# Fitting a helical minibinder to the arginine repressor

The binder covered a largely polar surface of the arginine repressor from Enterobacteriaceae, where helices, loops and strands presented serines, glutamines and several positively charged side chains.

Target sequence, possibly a single domain of the protein: MKEYDDYSAKEQQQLAVCQRLISEKSYLSQEEIRRDLQNEGFEGISQSTVSRLLKLLGAIKIRNTKGQKIYSVNPQRRPSPDAGRSIAEMVVSG

Starting minibinder, 88 residues: GEPELTEEEIDFFDDFIQESQEIAELLFRRAKTPRAKRRVKRFFIRLARRRFRDYRNAPRLVRFFRRVLEEIFRDAEEEMEEEERRRR

Backbone model:
């Protein structure tokens, strides 16, 4: 099976934007993330894609200052500035 | 409208999607006929009904899951087509 170089340029962009969104905003649900990704230009993006993006980012649910469980990137799995690189390599090095 | 989902319901629903997606995609890819694909869908709907049954909004959660499951299948099909294009 091909690994991370099989990601489309579109999916790689989706990963970068999704990571930015969940770092900057409080998302209670995958549907909220999906809507904002759609507004960022990813028309027709599915919750299935969002679920995969979150899994690839290593996103976890944490409680925010309002006590709501929101998606957040695990600080120990900081995403690479190189959006075209494998997230698995970041996990190994971090 | 419809009843609002509680935080606990949303959390459980999203976790169920995360846990289900990979195996649903796998079984969908293995299902070679429309009938087999319908069986995969039916299996996950039944599973969702069982997992959501203790929540007040169970019927709505099952309806939402059905929509997401259809998206999972569409995305899997798109990915298979994309993989074929890249091989060429």
């Amino acid at each position: 099976m091909k690994e991370y170089d099989d990601y489309s340029a579109k999916e790689q962009q989706q990963l970068a934007v999704c990571q930015r969104l969940i770092s900057e905003k409080s998302y209670l649900s995958q549907e909220e993330i999906r809507r904002d990704l759609q507004n960022e230009g990813f028309e027709g993006i599915s919750q299935s894609t969002v679920s995969r993006l979150l899994k690839l980012l290593g996103a976890i649910k944490i409680r925010n200052t309002k006590g709501q469980k929101i998606y957040s990137v695990n600080p120990q799995r900081r995403p690479s500035p190189d959006a075209g690189r494998s997230i698995a390599e970041m996990v190994v090095s971090g | 409208g419809e009843p609002e989902l509680t935080e606990e319901e949303i959390d459980f629903f999203d976790d169920f999607i995360q846990e289900s997606q990979e195996i649903a995609e796998l079984l969908f890819r293995r299902a070679k006929t429309p009938r087999a694909k319908r069986r995969v869908k039916r299996f996950f709907i039944r599973l969702a009904r069982r997992r959501f049954r203790d929540y007040r909004n169970a019927p709505r959660l099952v309806r939402f899951f059905r929509r997401v499951l259809e998206e999972i299948f569409r995305d899997a099909e798109e990915e298979m087509e994309e993989e074929e294009r890249r091989r060429r």

Binder helix 1 ran from target K61 and K69, past target Q30, to target S51, R52 and K55. Binder helix 3 lay against target S46, Q47, S48 and R52.

All structures and binding outcomes here were computed, not measured. Each variant was made from the best design so far, called the working design. Residues belong to the binder unless labelled as the target's.

## The contact faces of helices 1 and 3

Relative to the working design, I10A, D11E and Q21W together were predicted to strongly disfavor complex formation. On helix 1, I10 had rested against target S29, D11 had formed salt bridges with target K61 and K69, and Q21 had hydrogen-bonded to target S48 and S51. The variant could not be placed reliably. Tryptophan may have fitted poorly among the serines, but no single change could be blamed.

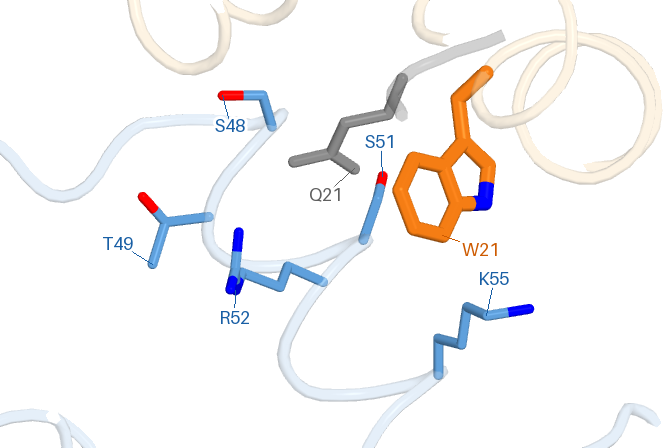
Q21W near target S48, S51 and R52, with the old side chain gray, the new one orange and target residues blue. The close-ups each come from a single predicted structure, whose polar contacts are dashed; the description keeps to bonds found in a majority of the models.

For D14N, E25R and E79L versus the working design, the prediction was far worse. D14 had hydrogen-bonded to target Q30 and Y71, while E25 on helix 1 and E79 on helix 3 had both paired with target R52. No dependable binding arrangement emerged, plausibly because three negative charges had been removed opposite a positive surface.

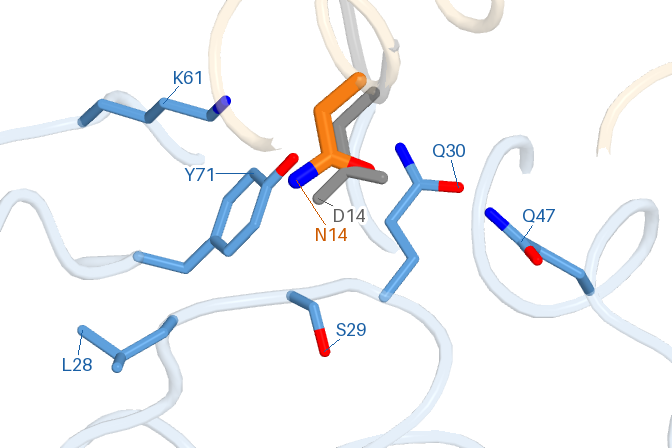
D14N laid onto the earlier pose, near target Q30, K61 and Y71.

When D11N and V68R were introduced, predicted binding became much looser. Asparagine lacked the charge behind D11's salt bridges, and arginine put a long, positive side chain where V68 on helix 3 had nestled against target Q47. Either could explain why the binder's placement became uncertain.

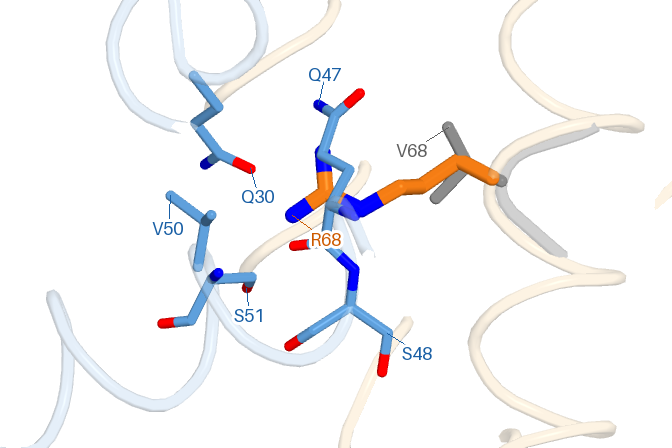
V68R overlaid on the earlier pose, near target Q47, S48 and S51.

## The middle of helix 1 and its neighbors

Compared with the working design, I17V, Q18M and R88Q were predicted to strongly favor complex formation. Q18 had hydrogen-bonded to target S51, whereas M18 lay against target L54 and K55 and made a backbone hydrogen bond with the latter. Methionine's flexible, nonpolar side chain may have suited leucine and the hydrocarbon stem of lysine.

Position 17 still only grazed the target, and loop position 88 had no lasting contact. Elsewhere, D14 gained a hydrogen bond to target Q47 and E7 lost one to target K69. Q18M looked the likeliest contributor, though it was not tested alone. All three changes entered the working design.

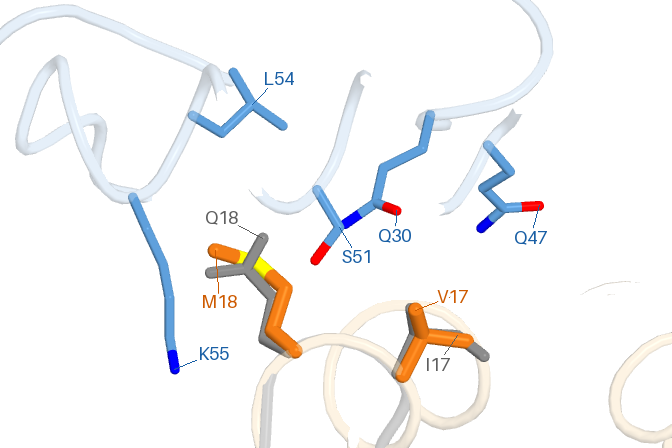
Q18M and I17V with target Q30, Q47, S51, L54 and K55.

D14N alone, set against the working design, gave a far worse prediction. D14 had pressed against target Q30 and hydrogen-bonded to its backbone, as well as to target Q47 and Y71. With asparagine, no reliable complex was found. The two side chains are similar in size, so the site probably needed aspartate's charge or its two hydrogen-bond-accepting oxygens.

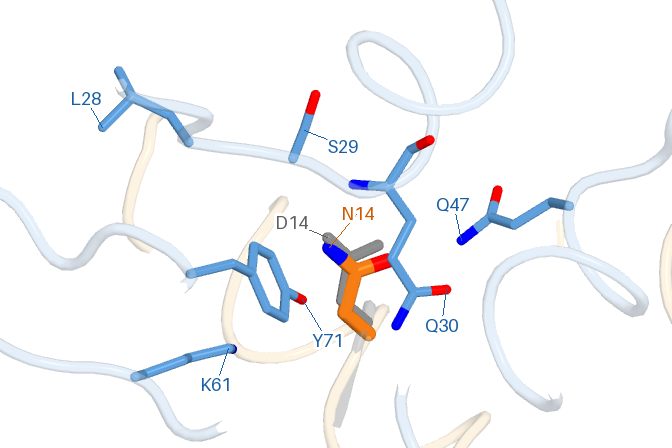
D14N superimposed on the earlier pose, beside target Q30, Q47 and Y71.

With I10S introduced, modelled binding held about steady. Serine only brushed target S29, where isoleucine had made fuller contact, suggesting that this packing contributed little. The working design kept I10.

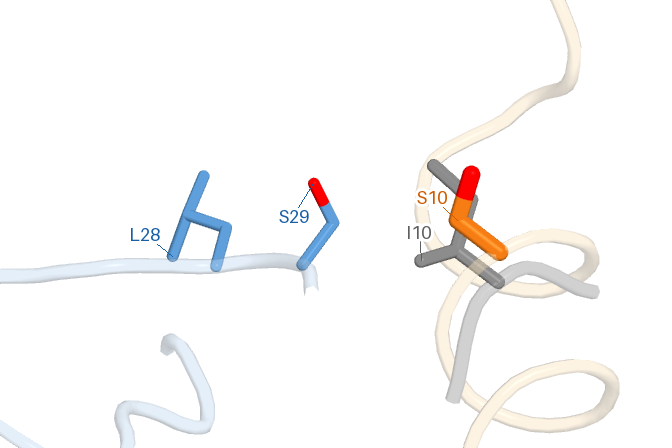
I10S beside target L28 and S29.

Relative to the working design, F13Q seemed in the model to strongly disfavor association. F13 had only skimmed target Q47, and glutamine made no lasting contact. F64 on helix 3 now met target Q47, while D14 lost its hydrogen bond to that residue. The aromatic ring may have mattered indirectly, by supporting the binder's own packing.

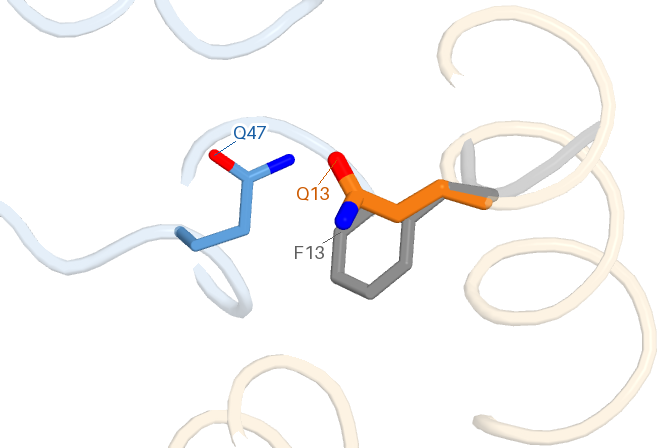
F13Q beside target Q47.

For D11Y, F13T and Q21A, the computed result was far worse than the working design. The changes removed the charge facing target K61 and K69, the ring at position 13, and the amide beside target S48 and S51. Without a trustworthy structure, their effects could not be separated.

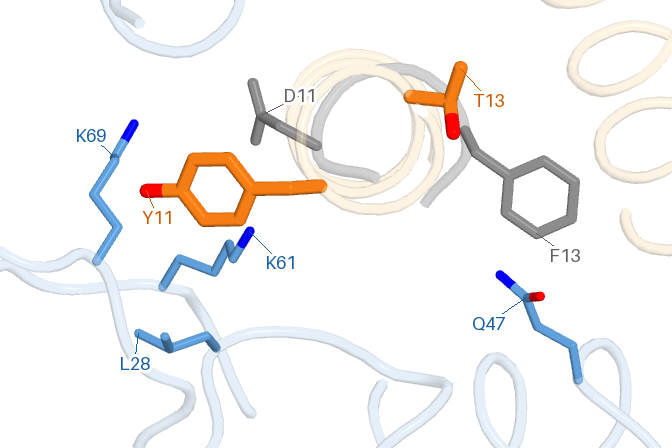
D11Y and F13T with target L28, Q47, K61 and K69.

Introducing D14N, E22Q and E71Q greatly loosened predicted binding. Three acids became amides: D14 beside target Q30, E22 that had paired with target K55, and E71 that had leaned on target S46 from helix 3. The binder's position was unresolved, as with D14N alone, so this revealed little about the other two changes.

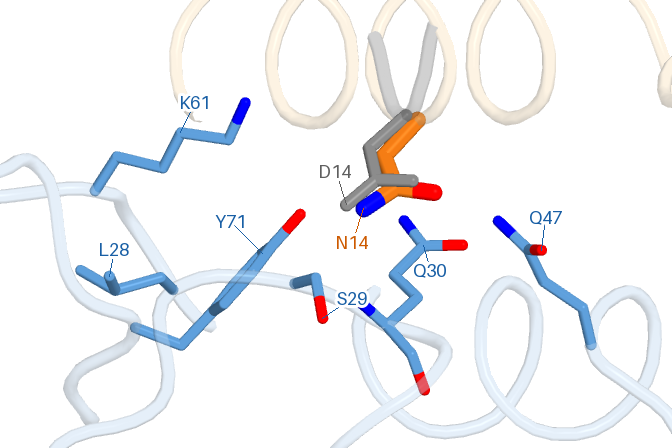
D14N mapped onto the earlier pose, among target S29, Q30, Q47 and Y71.

Against the working design, D11E with F13T was predicted to strongly disfavor the complex. The longer E11 gave up the salt bridges to target K61 and K69, instead lying against target L28 and K69 and bonding to the latter's backbone. T13 had no stable target contact. The binder shifted: D14 gained a salt bridge to target K61 but lost its packing against target Q30 and its bond to target Q47. Preserving charge had not been enough to preserve the interface.

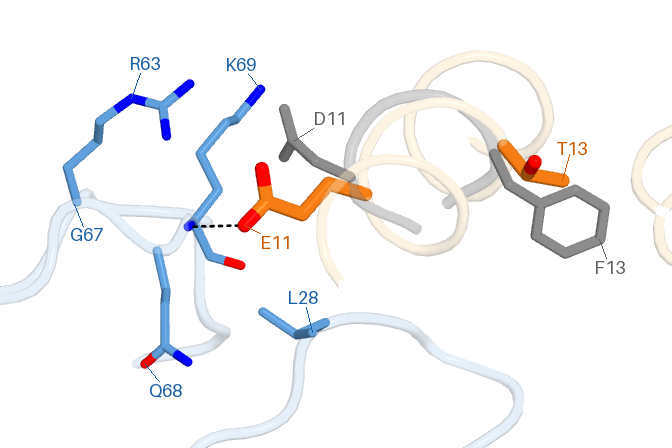
D11E and F13T, with the old binder laid onto the new pose, and target L28, R63 and K69.

F13T alone versus the working design came out worse in the prediction. The faint contact with target Q47 disappeared, D14 lost its hydrogen bond to target Y71, and D75 gained one to target S46. These exchanges did not clearly explain the decline, although a supporting role for phenylalanine again fitted. The larger drop in the preceding variant suggested that D11E had added harm of its own.

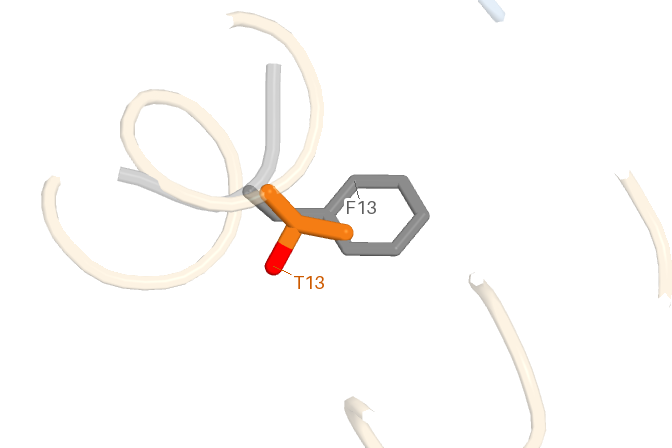
F13T, with the old binder laid onto the new pose and no target residue near enough to draw.

When D14T and Q21Y were introduced, expected binding weakened sharply. Threonine removed the carboxylate that had bonded to target Q30, Q47 and Y71, while tyrosine put a bulky ring at the position facing target S48 and S51. No convincing arrangement remained. Given the D14N result, losing the aspartate may have been sufficient.

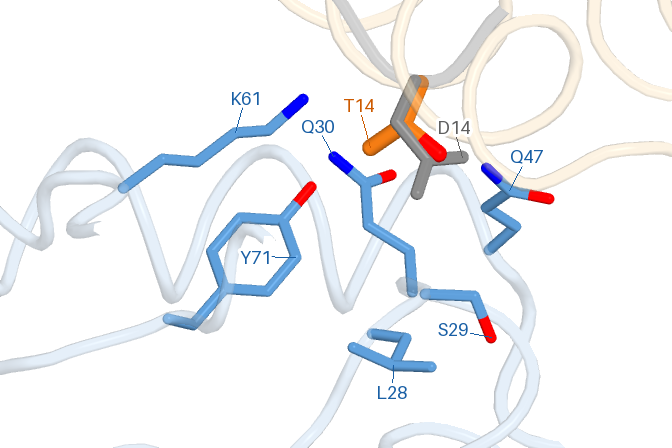
D14T laid onto the earlier pose, near target Q30, Q47 and Y71.

## The two ends of the helix 1 contact

Relative to the working design, E7Q was predicted to favor complex formation. E7 had made only glancing contact with target L28 and Q68, whereas Q7 hydrogen-bonded to the backbone of target L28. Unlike a charged glutamate side chain, glutamine can donate a hydrogen bond, which may explain the gain. The change was carried forward, even though D11 lost its salt bridge to target K69 and D14 its bond to target Y71.

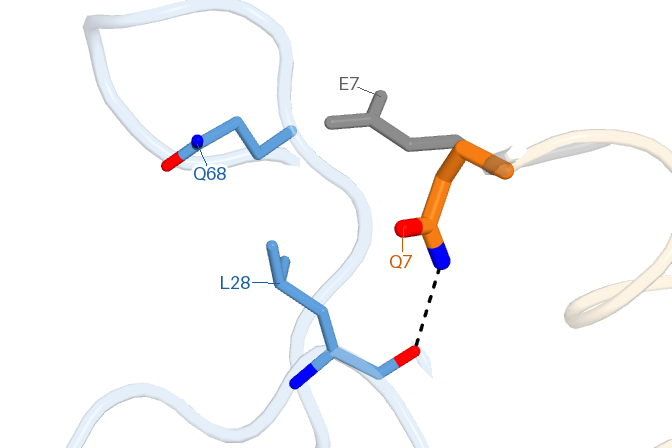
E7Q beside target L28 and Q68.

For E22V versus the working design, the modelled outcome was far worse. Short, uncharged valine scarcely reached target K55, with which glutamate had formed a salt bridge. M18 also lost its packing against target L54, and D11 and D14 lost backbone hydrogen bonds to target K61 and Q30, respectively. E22 may therefore have helped seat the whole helix, and valine's low helix preference could have added to the cost.

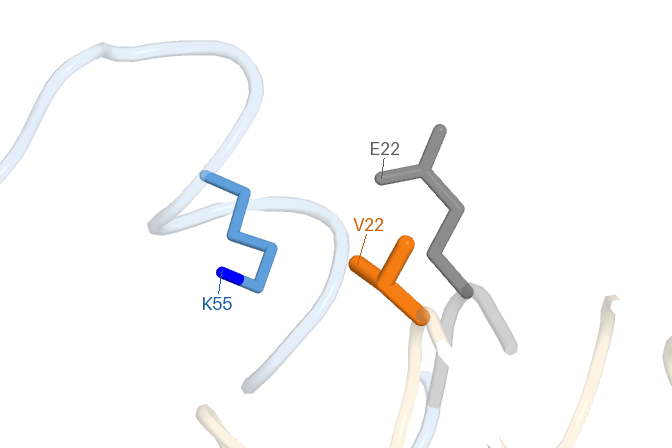
E22V beside target K55.

## The surfaces around target R52, K61 and S48

Introducing F64A and E79R tightened predicted binding. Both lay on helix 3, where position 64 had no persistent target contact before or after. E79 had by now only grazed target R52, while R79 settled against it despite their like charges. Q21 also gained packing against target R52 and a hydrogen bond to its backbone. Arginines can stack their flat ends, which might have offset the repulsion, but an indirect effect of F64A remained possible. Both changes joined the working design.

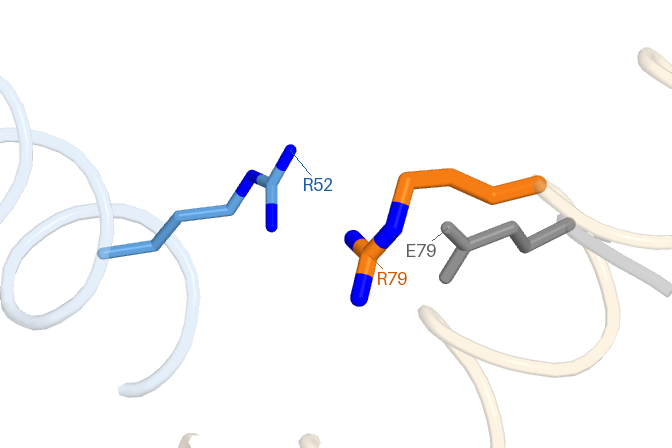
E79R beside target R52.

Compared with the working design, D15Y, R50K and R51Y were predicted to disfavor association. On helix 1, D15's salt bridge to target K61 gave way to a light touch of tyrosine on target A83. On helix 2, position 50 still had no lasting contact, while Y51 met target M90. F16 gained contact with target I87, but hydrogen bonds from D11 to target K61 and Q21 to target R52 were lost. The new nonpolar contacts apparently did not repay the polar losses.

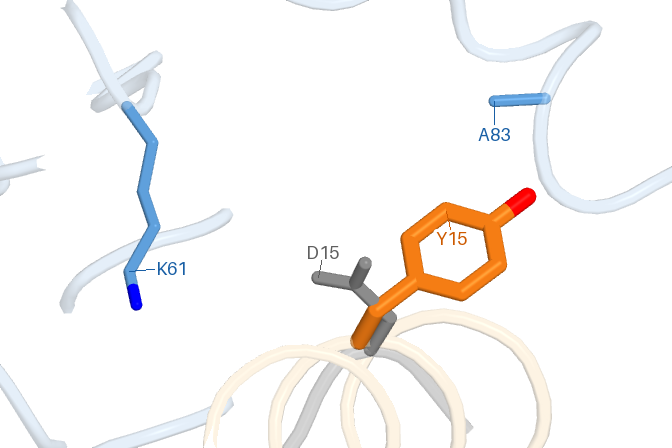
D15Y with target K61 and A83.

Q21N, set against the working design, gave a roughly equivalent prediction. Q21 had packed against and hydrogen-bonded to target S48, S51 and R52, whereas the shorter asparagine kept only the bond to the backbone of target S48. That bond may have been the useful part, or the position may have contributed less than its contacts implied. Q21 was retained.

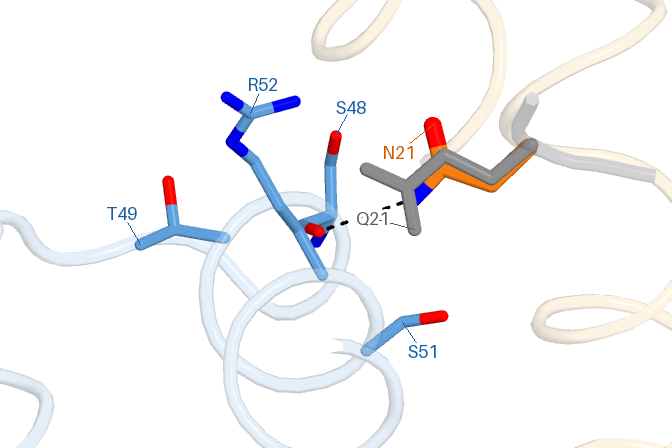
Q21N with target S48, T49, S51 and R52.

When Q7E and E71W were introduced, computed binding became much looser. Q7E reversed the change that had provided a bond to target L28. E71W put a large ring where glutamate had rested on target S46 and bonded to the backbone of target Q47 and S48. The complex could not be modelled with confidence, and tryptophan's share of the loss was not isolated.

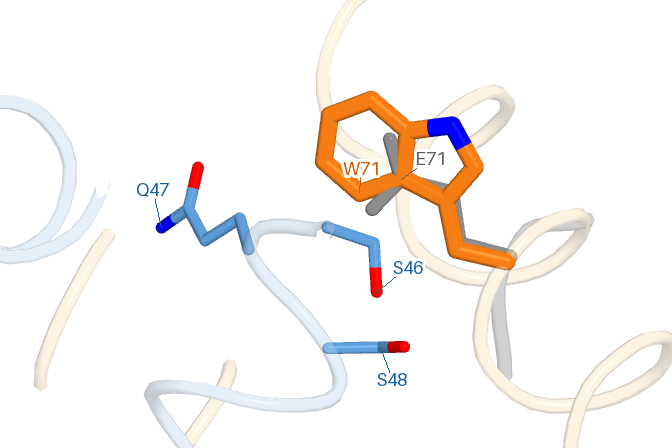
E71W overlaid on the earlier pose, beside target S46, Q47 and S48.

## The whole interface

The best design overall carried E7Q, I17V, Q18M, F64A, E79R and R88Q. It was predicted to bind far better than the start, with a confidently modelled interface.

Final sequence: GEPELTQEEIDFFDDFVMESQEIAELLFRRAKTPRAKRRVKRFFIRLARRRFRDYRNAPRLVRAFRRVLEEIFRDAEERMEEEERRRQ

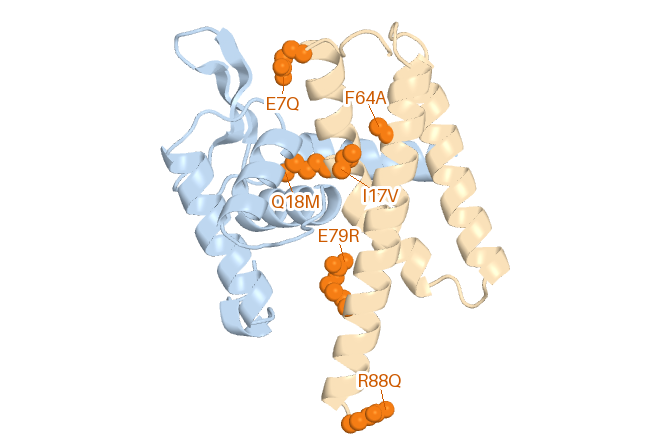
The final complex, with the target pale blue, the binder pale orange and side chains that differ from the start as orange spheres.

The predictions favored an acidic center on helix 1: aspartate at 14 against target Q30 and Q47 and, on less direct evidence, aspartates at 11 and 15 facing target K61. Single changes also supported glutamine at 7, phenylalanine at 13 and glutamate at 22, although the last two were not among the final design's firm contacts. Methionine at 18 against target L54 and K55, and arginine at 79 against target R52, were favored only as parts of combinations. On helix 3, V68, E71 and D75 supplied compact packing and hydrogen-bond acceptors along target S46 to T49.

Position 10 tolerated serine, and position 21 a shorter amide. The predictions argued against neutralizing D14, replacing F13 with a polar residue or putting valine at 22, and more tentatively against lengthening D11 or placing large aromatic rings at 11, 15, 21 or 71.